Biochemist: The target is a DNA alkylation repair protein from Bacillota: MKLNEVMKKLEELGTEQTKKTLMNHGICEPLFGVKITDMKKLVKYIKNDDDLVKELYNTGNYDVMYLAGLSINPKNTTKDLLEEWVKKSNCYAT

The starting design is a 94-residue minibinder: SEKISKFIETVQDLINSAMEVVEEQAKSSKNPKKVIKRAAPILHPFIYPYVNYYFEENGEDDEESEEEKEEVLDLLEDYLNKLVKKLMEKIKSQ

A model of the two together, with the target as the first chain:
Amino acid sequence: MKLNEVMKKLEELGTEQTKKTLMNHGICEPLFGVKITDMKKLVKYIKNDDDLVKELYNTGNYDVMYLAGLSINPKNTTKDLLEEWVKKSNCYAT
Amino acid sequence: SEKISKFIETVQDLINSAMEVVEEQAKSSKNPKKVIKRAAPILHPFIYPYVNYYFEENGEDDEESEEEKEEVLDLLEDYLNKLVKKLMEKIKSQ
């Protein structure tokens, strides 16, 4: 899948109810409000495309970044990469 | 077994490294408690691909392997949650 196709699919899967629940647990905008079980169904189309995983992570959208995390290649993921993702993901760290 | 114990320790070391970044971010944030609370949903998705990869390489296609995989997932999720809780308590005492 391409970035725009993943973004469109996640937006369609999002609900206001899930979005409110996530925000009540401290999740910041932007997000679509996608259930983890729905995101897991997309992993098979993403996990072998490390460039797409990086693009998804760089969107800054919570659900999209979560899907990127689910889809990493463990062989290629280092402590430095994980630390970089943590630094970029935390909306309260500025 | 010794092999799975070393795998678990490896993932725990990755989580520890990422949590050091979270602690550093909390020290310089206007909202340290929110920074720490945010860490769990940031790091949680990464557990799945590491565990999936290990059991794809080392597991059998049977019920015992699936039960062990679920136990390892629960153990690592609990480990992450305990680190977040410990860091939260540390910040509250400062």

How does it sit?

Structural biologist: Its first helix lies along the target's Lys79 to Lys87, while its second runs from the target's Tyr92 past Tyr66 to Pro74. All structures and outcomes here come from computation, not from measurement.

Biochemist: Take glutamine in place of Val22 and glycine in place of Pro45. The valine grazes the target's Val86; the proline rests on its Tyr66, Gly69 and Leu70.

Structural biologist: Predicted binding is much weaker. Both replacements only brush those partners. Lost proline packing or a polar group at 22 could be responsible.

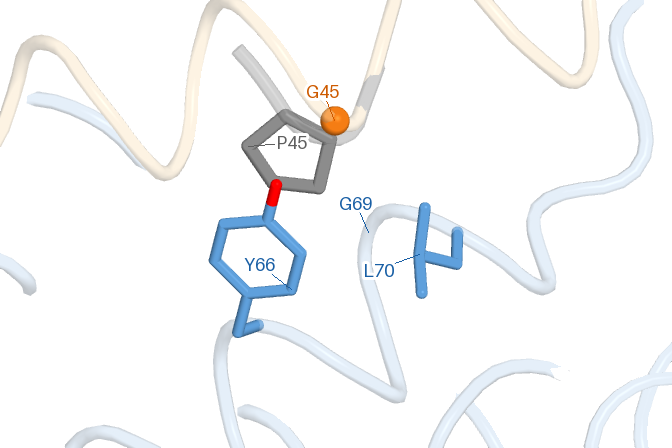
Glycine in place of Pro45 near Tyr66, Gly69 and Leu70, with the old side chain gray, the new orange and target residues blue. Here and below, any dashes link polar atoms that lie close in one sampled model; the description keeps to bonds found in a majority of the models.

Biochemist: What about leucine in place of Ile42, which touches the target's Val86, Ser89 and Asn90, and glutamine in place of Tyr50, which touches its Ile72, Pro74 and Thr77?

Structural biologist: This better predicted binder becomes the template. Leu42 reaches the target's Tyr62, Met65 and Tyr66, perhaps because it branches farther out, while Gln50 hydrogen-bonds to Thr77 and the Pro74 backbone. Either could help.

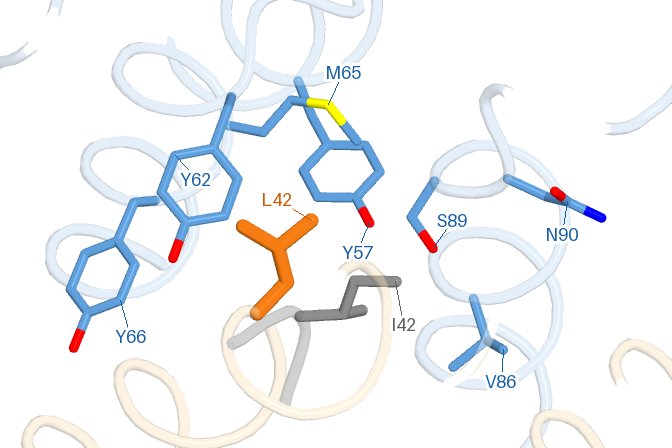
Leucine in place of Ile42, with the target's Tyr62, Met65, Tyr66 and Ser89.

Biochemist: And histidine in place of Arg38, with glycine in place of Pro45? The arginine hydrogen-bonds to the target's backbone at Cys28, Gly60 and Ser89.

Structural biologist: The pair is predicted to be tolerated, but isn't kept. His38 retains the Ser89 bond and meets the target's Ile27 and Tyr92, possibly offsetting glycine's sparse contact.

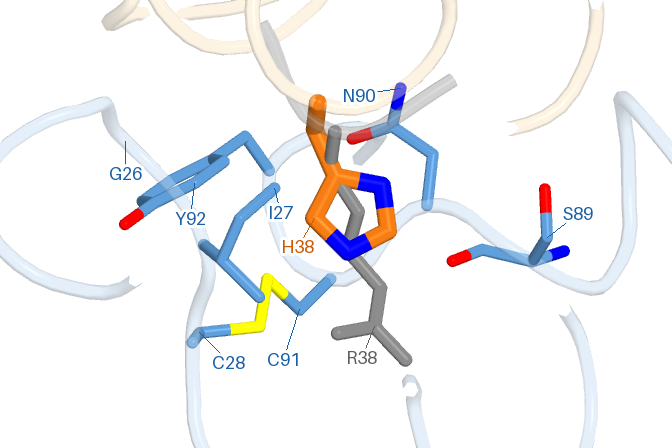
Histidine in place of Arg38, with the target's Ile27, Cys28, Ser89 and Tyr92.

Biochemist: Suppose phenylalanine in place of Leu42, by the target's Tyr66, and tyrosine in place of Phe46, among its Gly69, Ile72, Leu82 and Trp85.

Structural biologist: That is predicted to be very damaging. Phe42 loses Tyr66, and Tyr46 brings a hydroxyl among the same nonpolar neighbors. Both may fit poorly.

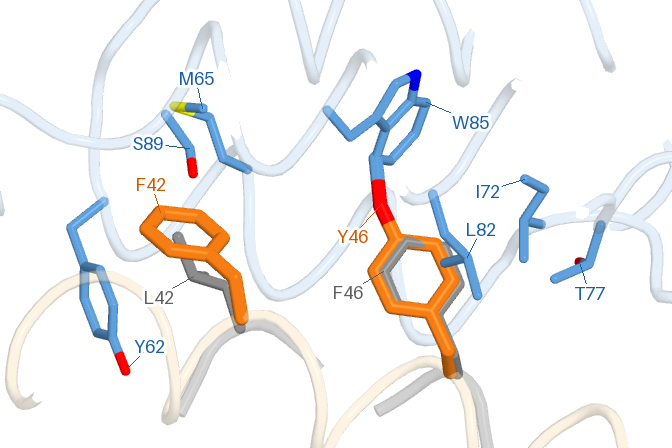
Tyrosine in place of Phe46 and phenylalanine in place of Leu42, with the target's Tyr62, Ile72 and Trp85.

Biochemist: Valine in place of Ala18, which skims the target's Leu82 and Val86, and tyrosine in place of Leu43, which contacts that Val86?

Structural biologist: The variant is predicted to bind far more weakly. Val18 meets Leu82, but Tyr43 has no stable partner and the binder's Leu14 loses contacts. Added bulk may displace the first helix.

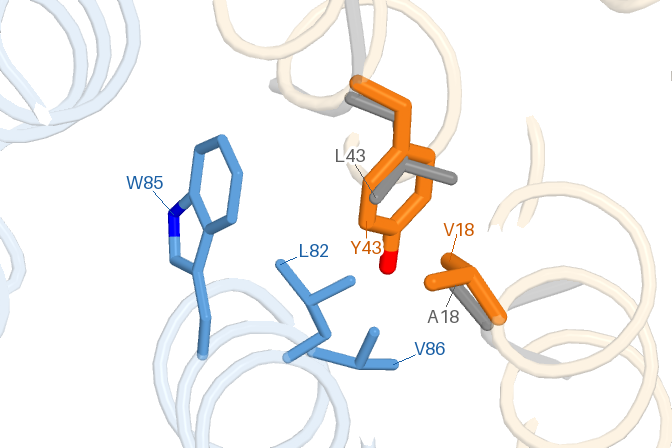
Valine in place of Ala18 and tyrosine in place of Leu43, with the target's Leu82, Trp85 and Val86.

Biochemist: How about isoleucine in place of Ala18, and phenylalanine in place of Tyr48, which lies against the target's Leu70?

Structural biologist: It is a poorer predicted binder. Phe48 keeps Leu70, and Ile18 reaches the target's Lys79 and Leu82. The binder's Leu14 again loses contacts, suggesting crowding at 18.

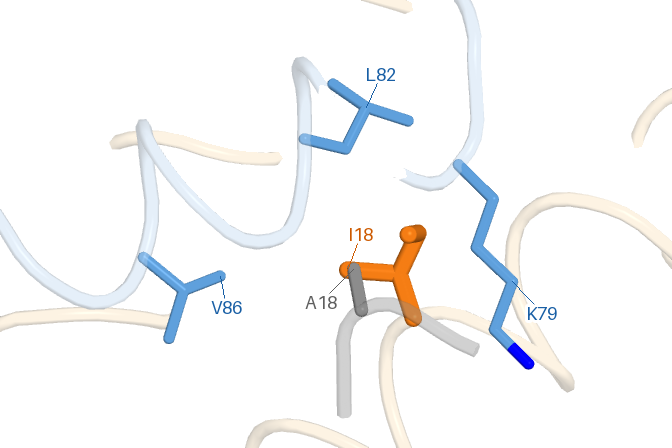
Isoleucine in place of Ala18, with the target's Lys79, Leu82 and Val86.

Biochemist: Consider glutamate in place of Gln25, beside the target's Lys87, and phenylalanine in place of Pro45, over its Gly69 and Leu70.

Structural biologist: They are predicted to weaken binding sharply. Glu25 stays by Lys87, while Phe45 shifts toward the target's Tyr62, Met65 and Trp85. The ring is probably too large for proline's spot.

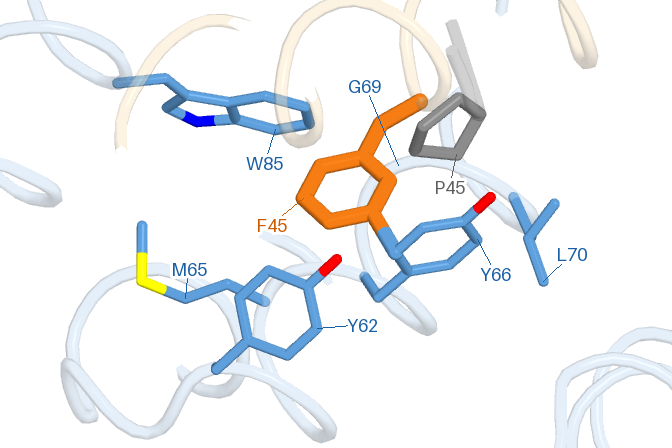
Phenylalanine in place of Pro45, with the target's Tyr62, Tyr66, Leu70 and Trp85.

Biochemist: What of lysine in place of Arg38 and glycine in place of Leu43, which respectively contact the target's backbone and its Val86?

Structural biologist: Predicted binding is far weaker, and no reliable arrangement emerges. Lysine offers fewer hydrogen bonds and glycine can loosen a helix, but contacts can't confirm either explanation.

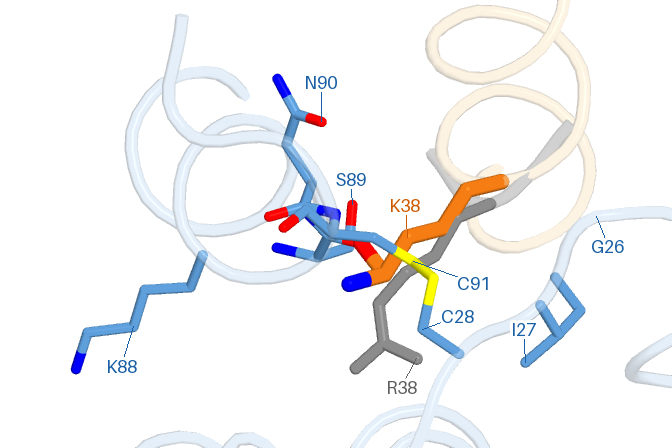
Lysine in place of Arg38, with the target's Cys28, Ser89 and Cys91.

Biochemist: Now phenylalanine in place of Val21, which touches the target's Glu83, Val86 and Lys87, with histidine in place of Arg38.

Structural biologist: These are predicted to strengthen binding, and both enter the template. Phe21 covers Glu83 and Val86. His38 nestles among the target's Ile27, Tyr62 and Cys91, bonding to the Cys28 and Ser89 backbones. That combination of packing and polarity may suit the site, though neither substitution is isolated.

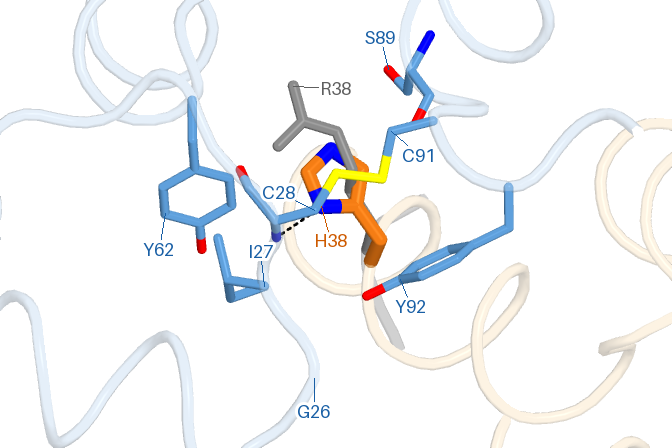
Histidine in place of Arg38, with the target's Ile27, Cys28, Tyr62, Ser89 and Cys91.

Biochemist: And isoleucine in place of Ser17, against the target's Lys79, with glutamate in place of Gln25, which hydrogen-bonds to its Asn90?

Structural biologist: The variant is predicted to bind more tightly and is the new template. Ile17 lies on Lys79, plausibly along its hydrocarbon stem. Glu25 keeps the Asn90 bond and adds a salt bridge to the target's Lys87. Glutamate's earlier setback may therefore reflect the accompanying Phe45.

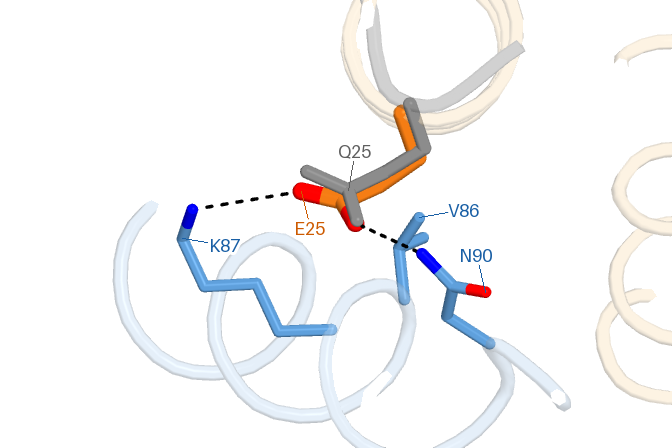
Glutamate in place of Gln25, with the target's Val86, Lys87 and Asn90.

Biochemist: Leucine in place of Ala39, on the target's Ser89, and histidine in place of Gln50, bonded to its Pro74 backbone?

Structural biologist: Predicted binding is weaker. His50 bonds to the target's Thr77 instead, and Leu39 extends to Val86 and Asn90. The binder's Glu25 loses its salt bridge, perhaps crowded by the leucine.

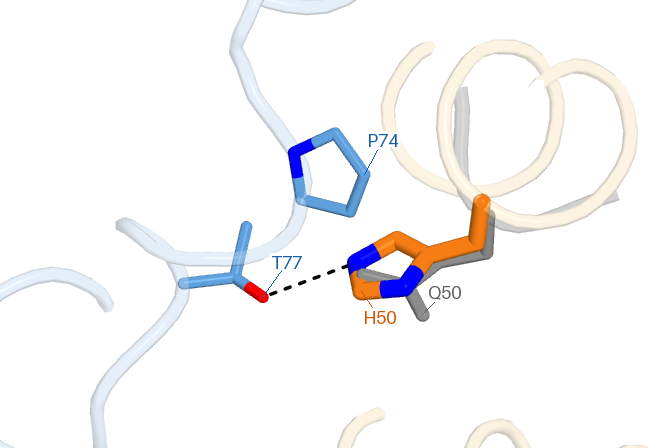
Histidine in place of Gln50, with the target's Pro74 and Thr77.

Biochemist: Take methionine in place of Leu42, by the target's Met65, and arginine in place of Phe46, now among its Ile72, Thr77, Leu81, Leu82 and Trp85.

Structural biologist: That is a much poorer predicted binder. Met42 preserves leucine's contacts, but Arg46 loses Thr77 and both leucines. Charge in a hydrophobic pocket is the likelier cause.

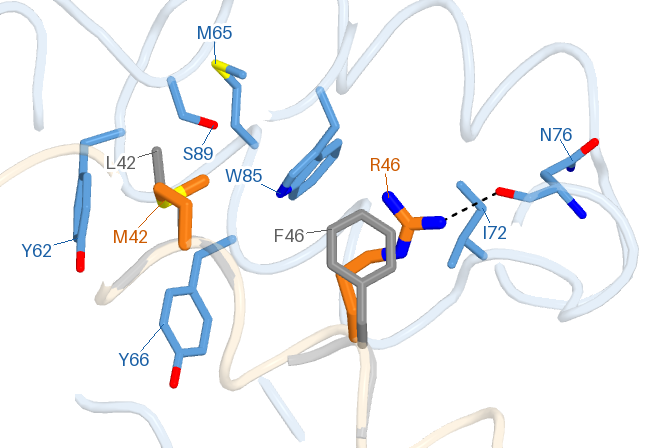
Arginine in place of Phe46 and methionine in place of Leu42, with the target's Met65, Ile72 and Trp85.

Biochemist: What about histidine in place of Phe21, now spanning the target's Lys79, Leu82, Glu83 and Val86, and glutamine in place of His38, beside its Cys28 and Tyr62?

Structural biologist: Together they are predicted to weaken binding greatly. His21 gives up Lys79 and Leu82; Gln38 keeps backbone bonding but leaves Tyr62. Polarity at 21 or the missing ring at 38 may be costly.

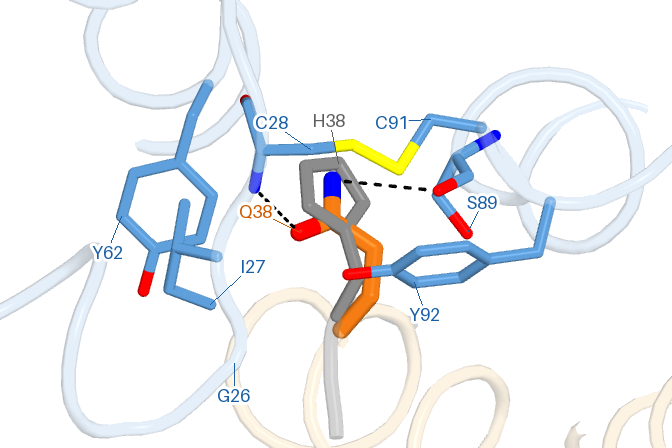
Glutamine in place of His38, with the target's Ile27, Cys28, Tyr62 and Ser89.

Biochemist: Arginine in place of Ser5, which has no lasting target contact, and alanine in place of Pro49, on the target's Leu70 and Ile72?

Structural biologist: Predicted binding hardly changes, so the template stands. Arg5 remains unengaged and Ala49 retains Ile72, apparently enough there.

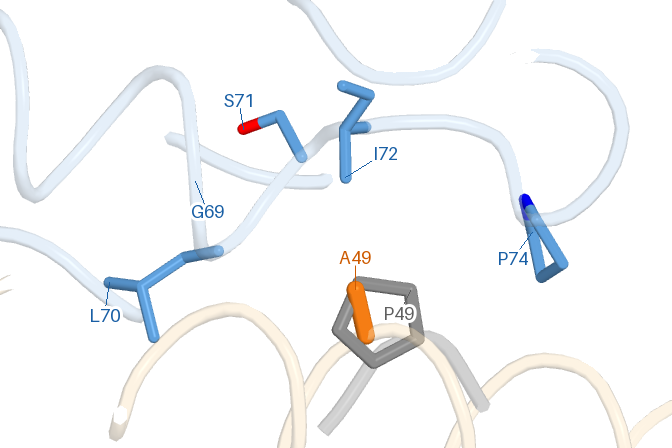
Alanine in place of Pro49, with the target's Leu70 and Ile72.

Biochemist: And arginine in place of Lys37, against the target's Gly26, with phenylalanine in place of Leu42, against its Tyr62, Met65 and Tyr66?

Structural biologist: The pair is predicted to be highly damaging. Arg37 merely grazes the target's His25. Phe42 again loses Tyr66, so a rigid ring probably fits badly here.

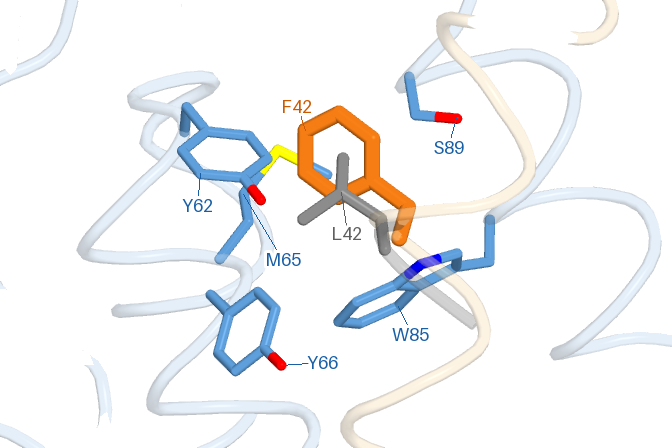
Phenylalanine in place of Leu42, with the target's Tyr62, Met65 and Tyr66.

Biochemist: Suppose phenylalanine in place of Val22, on the target's Val86, and methionine in place of Phe46, in the pocket by its Trp85.

Structural biologist: This variant is predicted to bind much more weakly. Phe22 reaches the target's Tyr92, Met46 loses its Leu81, and the binder's Glu25 salt bridge disappears. Bulk at 22 may be disruptive, though methionine could contribute.

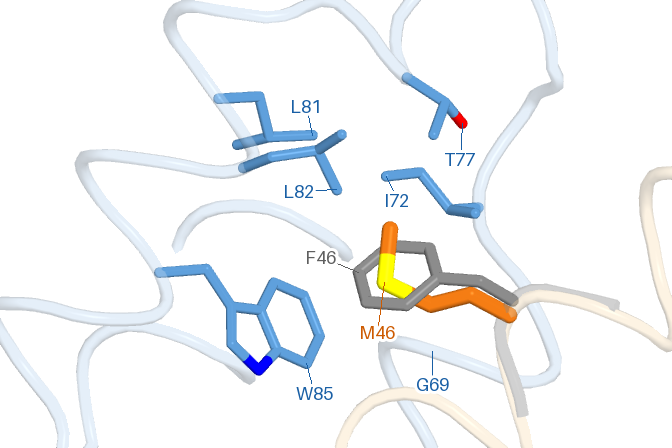
Methionine in place of Phe46, with the target's Ile72, Leu81, Leu82 and Trp85.

Biochemist: Valine in place of Phe21 and leucine in place of Phe46, where both rings touch the target's Leu82?

Structural biologist: They are predicted to be tolerated, without displacing the template. Val21 holds the target's Glu83 and Val86; Leu46 holds its Gly69, Ile72 and Trp85. Neither ring seems essential, and the contacts don't explain why shedding Leu82 costs so little.

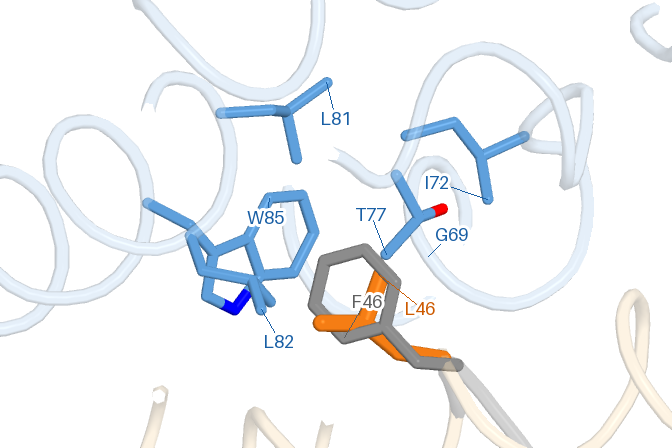
Leucine in place of Phe46, with the target's Gly69, Ile72 and Trp85.

Biochemist: And leucine in place of Phe21, with glutamine in place of Lys34, which touches the target's Cys28 and Tyr92 and bonds to its Gly26 backbone?

Structural biologist: Predicted binding is about level, and the template stays. Leu21 covers the target's Leu82, Glu83 and Val86, while Gln34 keeps Gly26 and Tyr92. Lysine's charge appears dispensable.

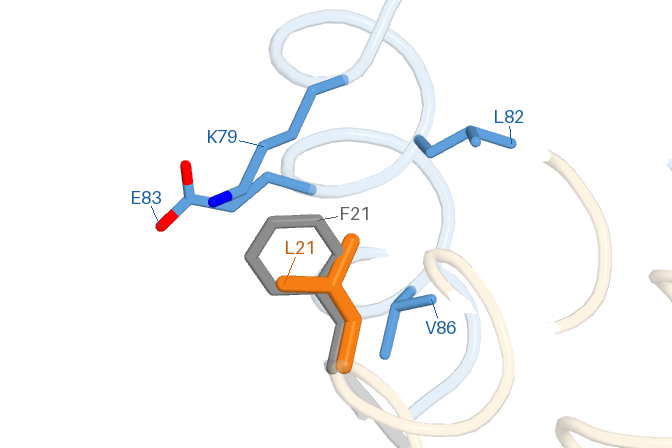
Leucine in place of Phe21, with the target's Lys79, Leu82, Glu83 and Val86.

Biochemist: Which design comes out best?

Structural biologist: The one carrying Ile17, Phe21, Glu25, His38, Leu42 and Gln50, a far better predicted binder than the start, with a confidently modelled interface: SEKISKFIETVQDLINIAMEFVEEEAKSSKNPKKVIKHAAPLLHPFIYPQVNYYFEENGEDDEESEEEKEEVLDLLEDYLNKLVKKLMEKIKSQ

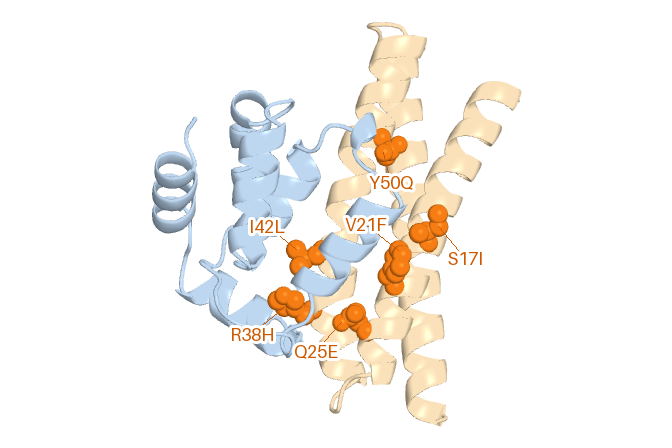
The final complex, with the target pale blue, the binder pale orange and side chains differing from the start as orange spheres.

Biochemist: So what does this target want?

Structural biologist: The predictions favor a nonpolar center on the binder: leucine at 42 against the target's Tyr62, Met65 and Tyr66, compact proline at 45, phenylalanine or leucine at 46 by its Trp85, and a hydrophobic side chain at 21 over its Val86. Around that, they favor binder Ile17 on Lys79, Glu25 pairing with Lys87, and His38 and Gln50 bonding to the target's backbone.

They disfavor enlarging binder positions 18, 22 and 39, aromatic rings at 42 and 45, replacing Leu43 with glycine or tyrosine, and polar groups at 21 or 46. Since substitutions come in pairs, each individual preference remains an inference.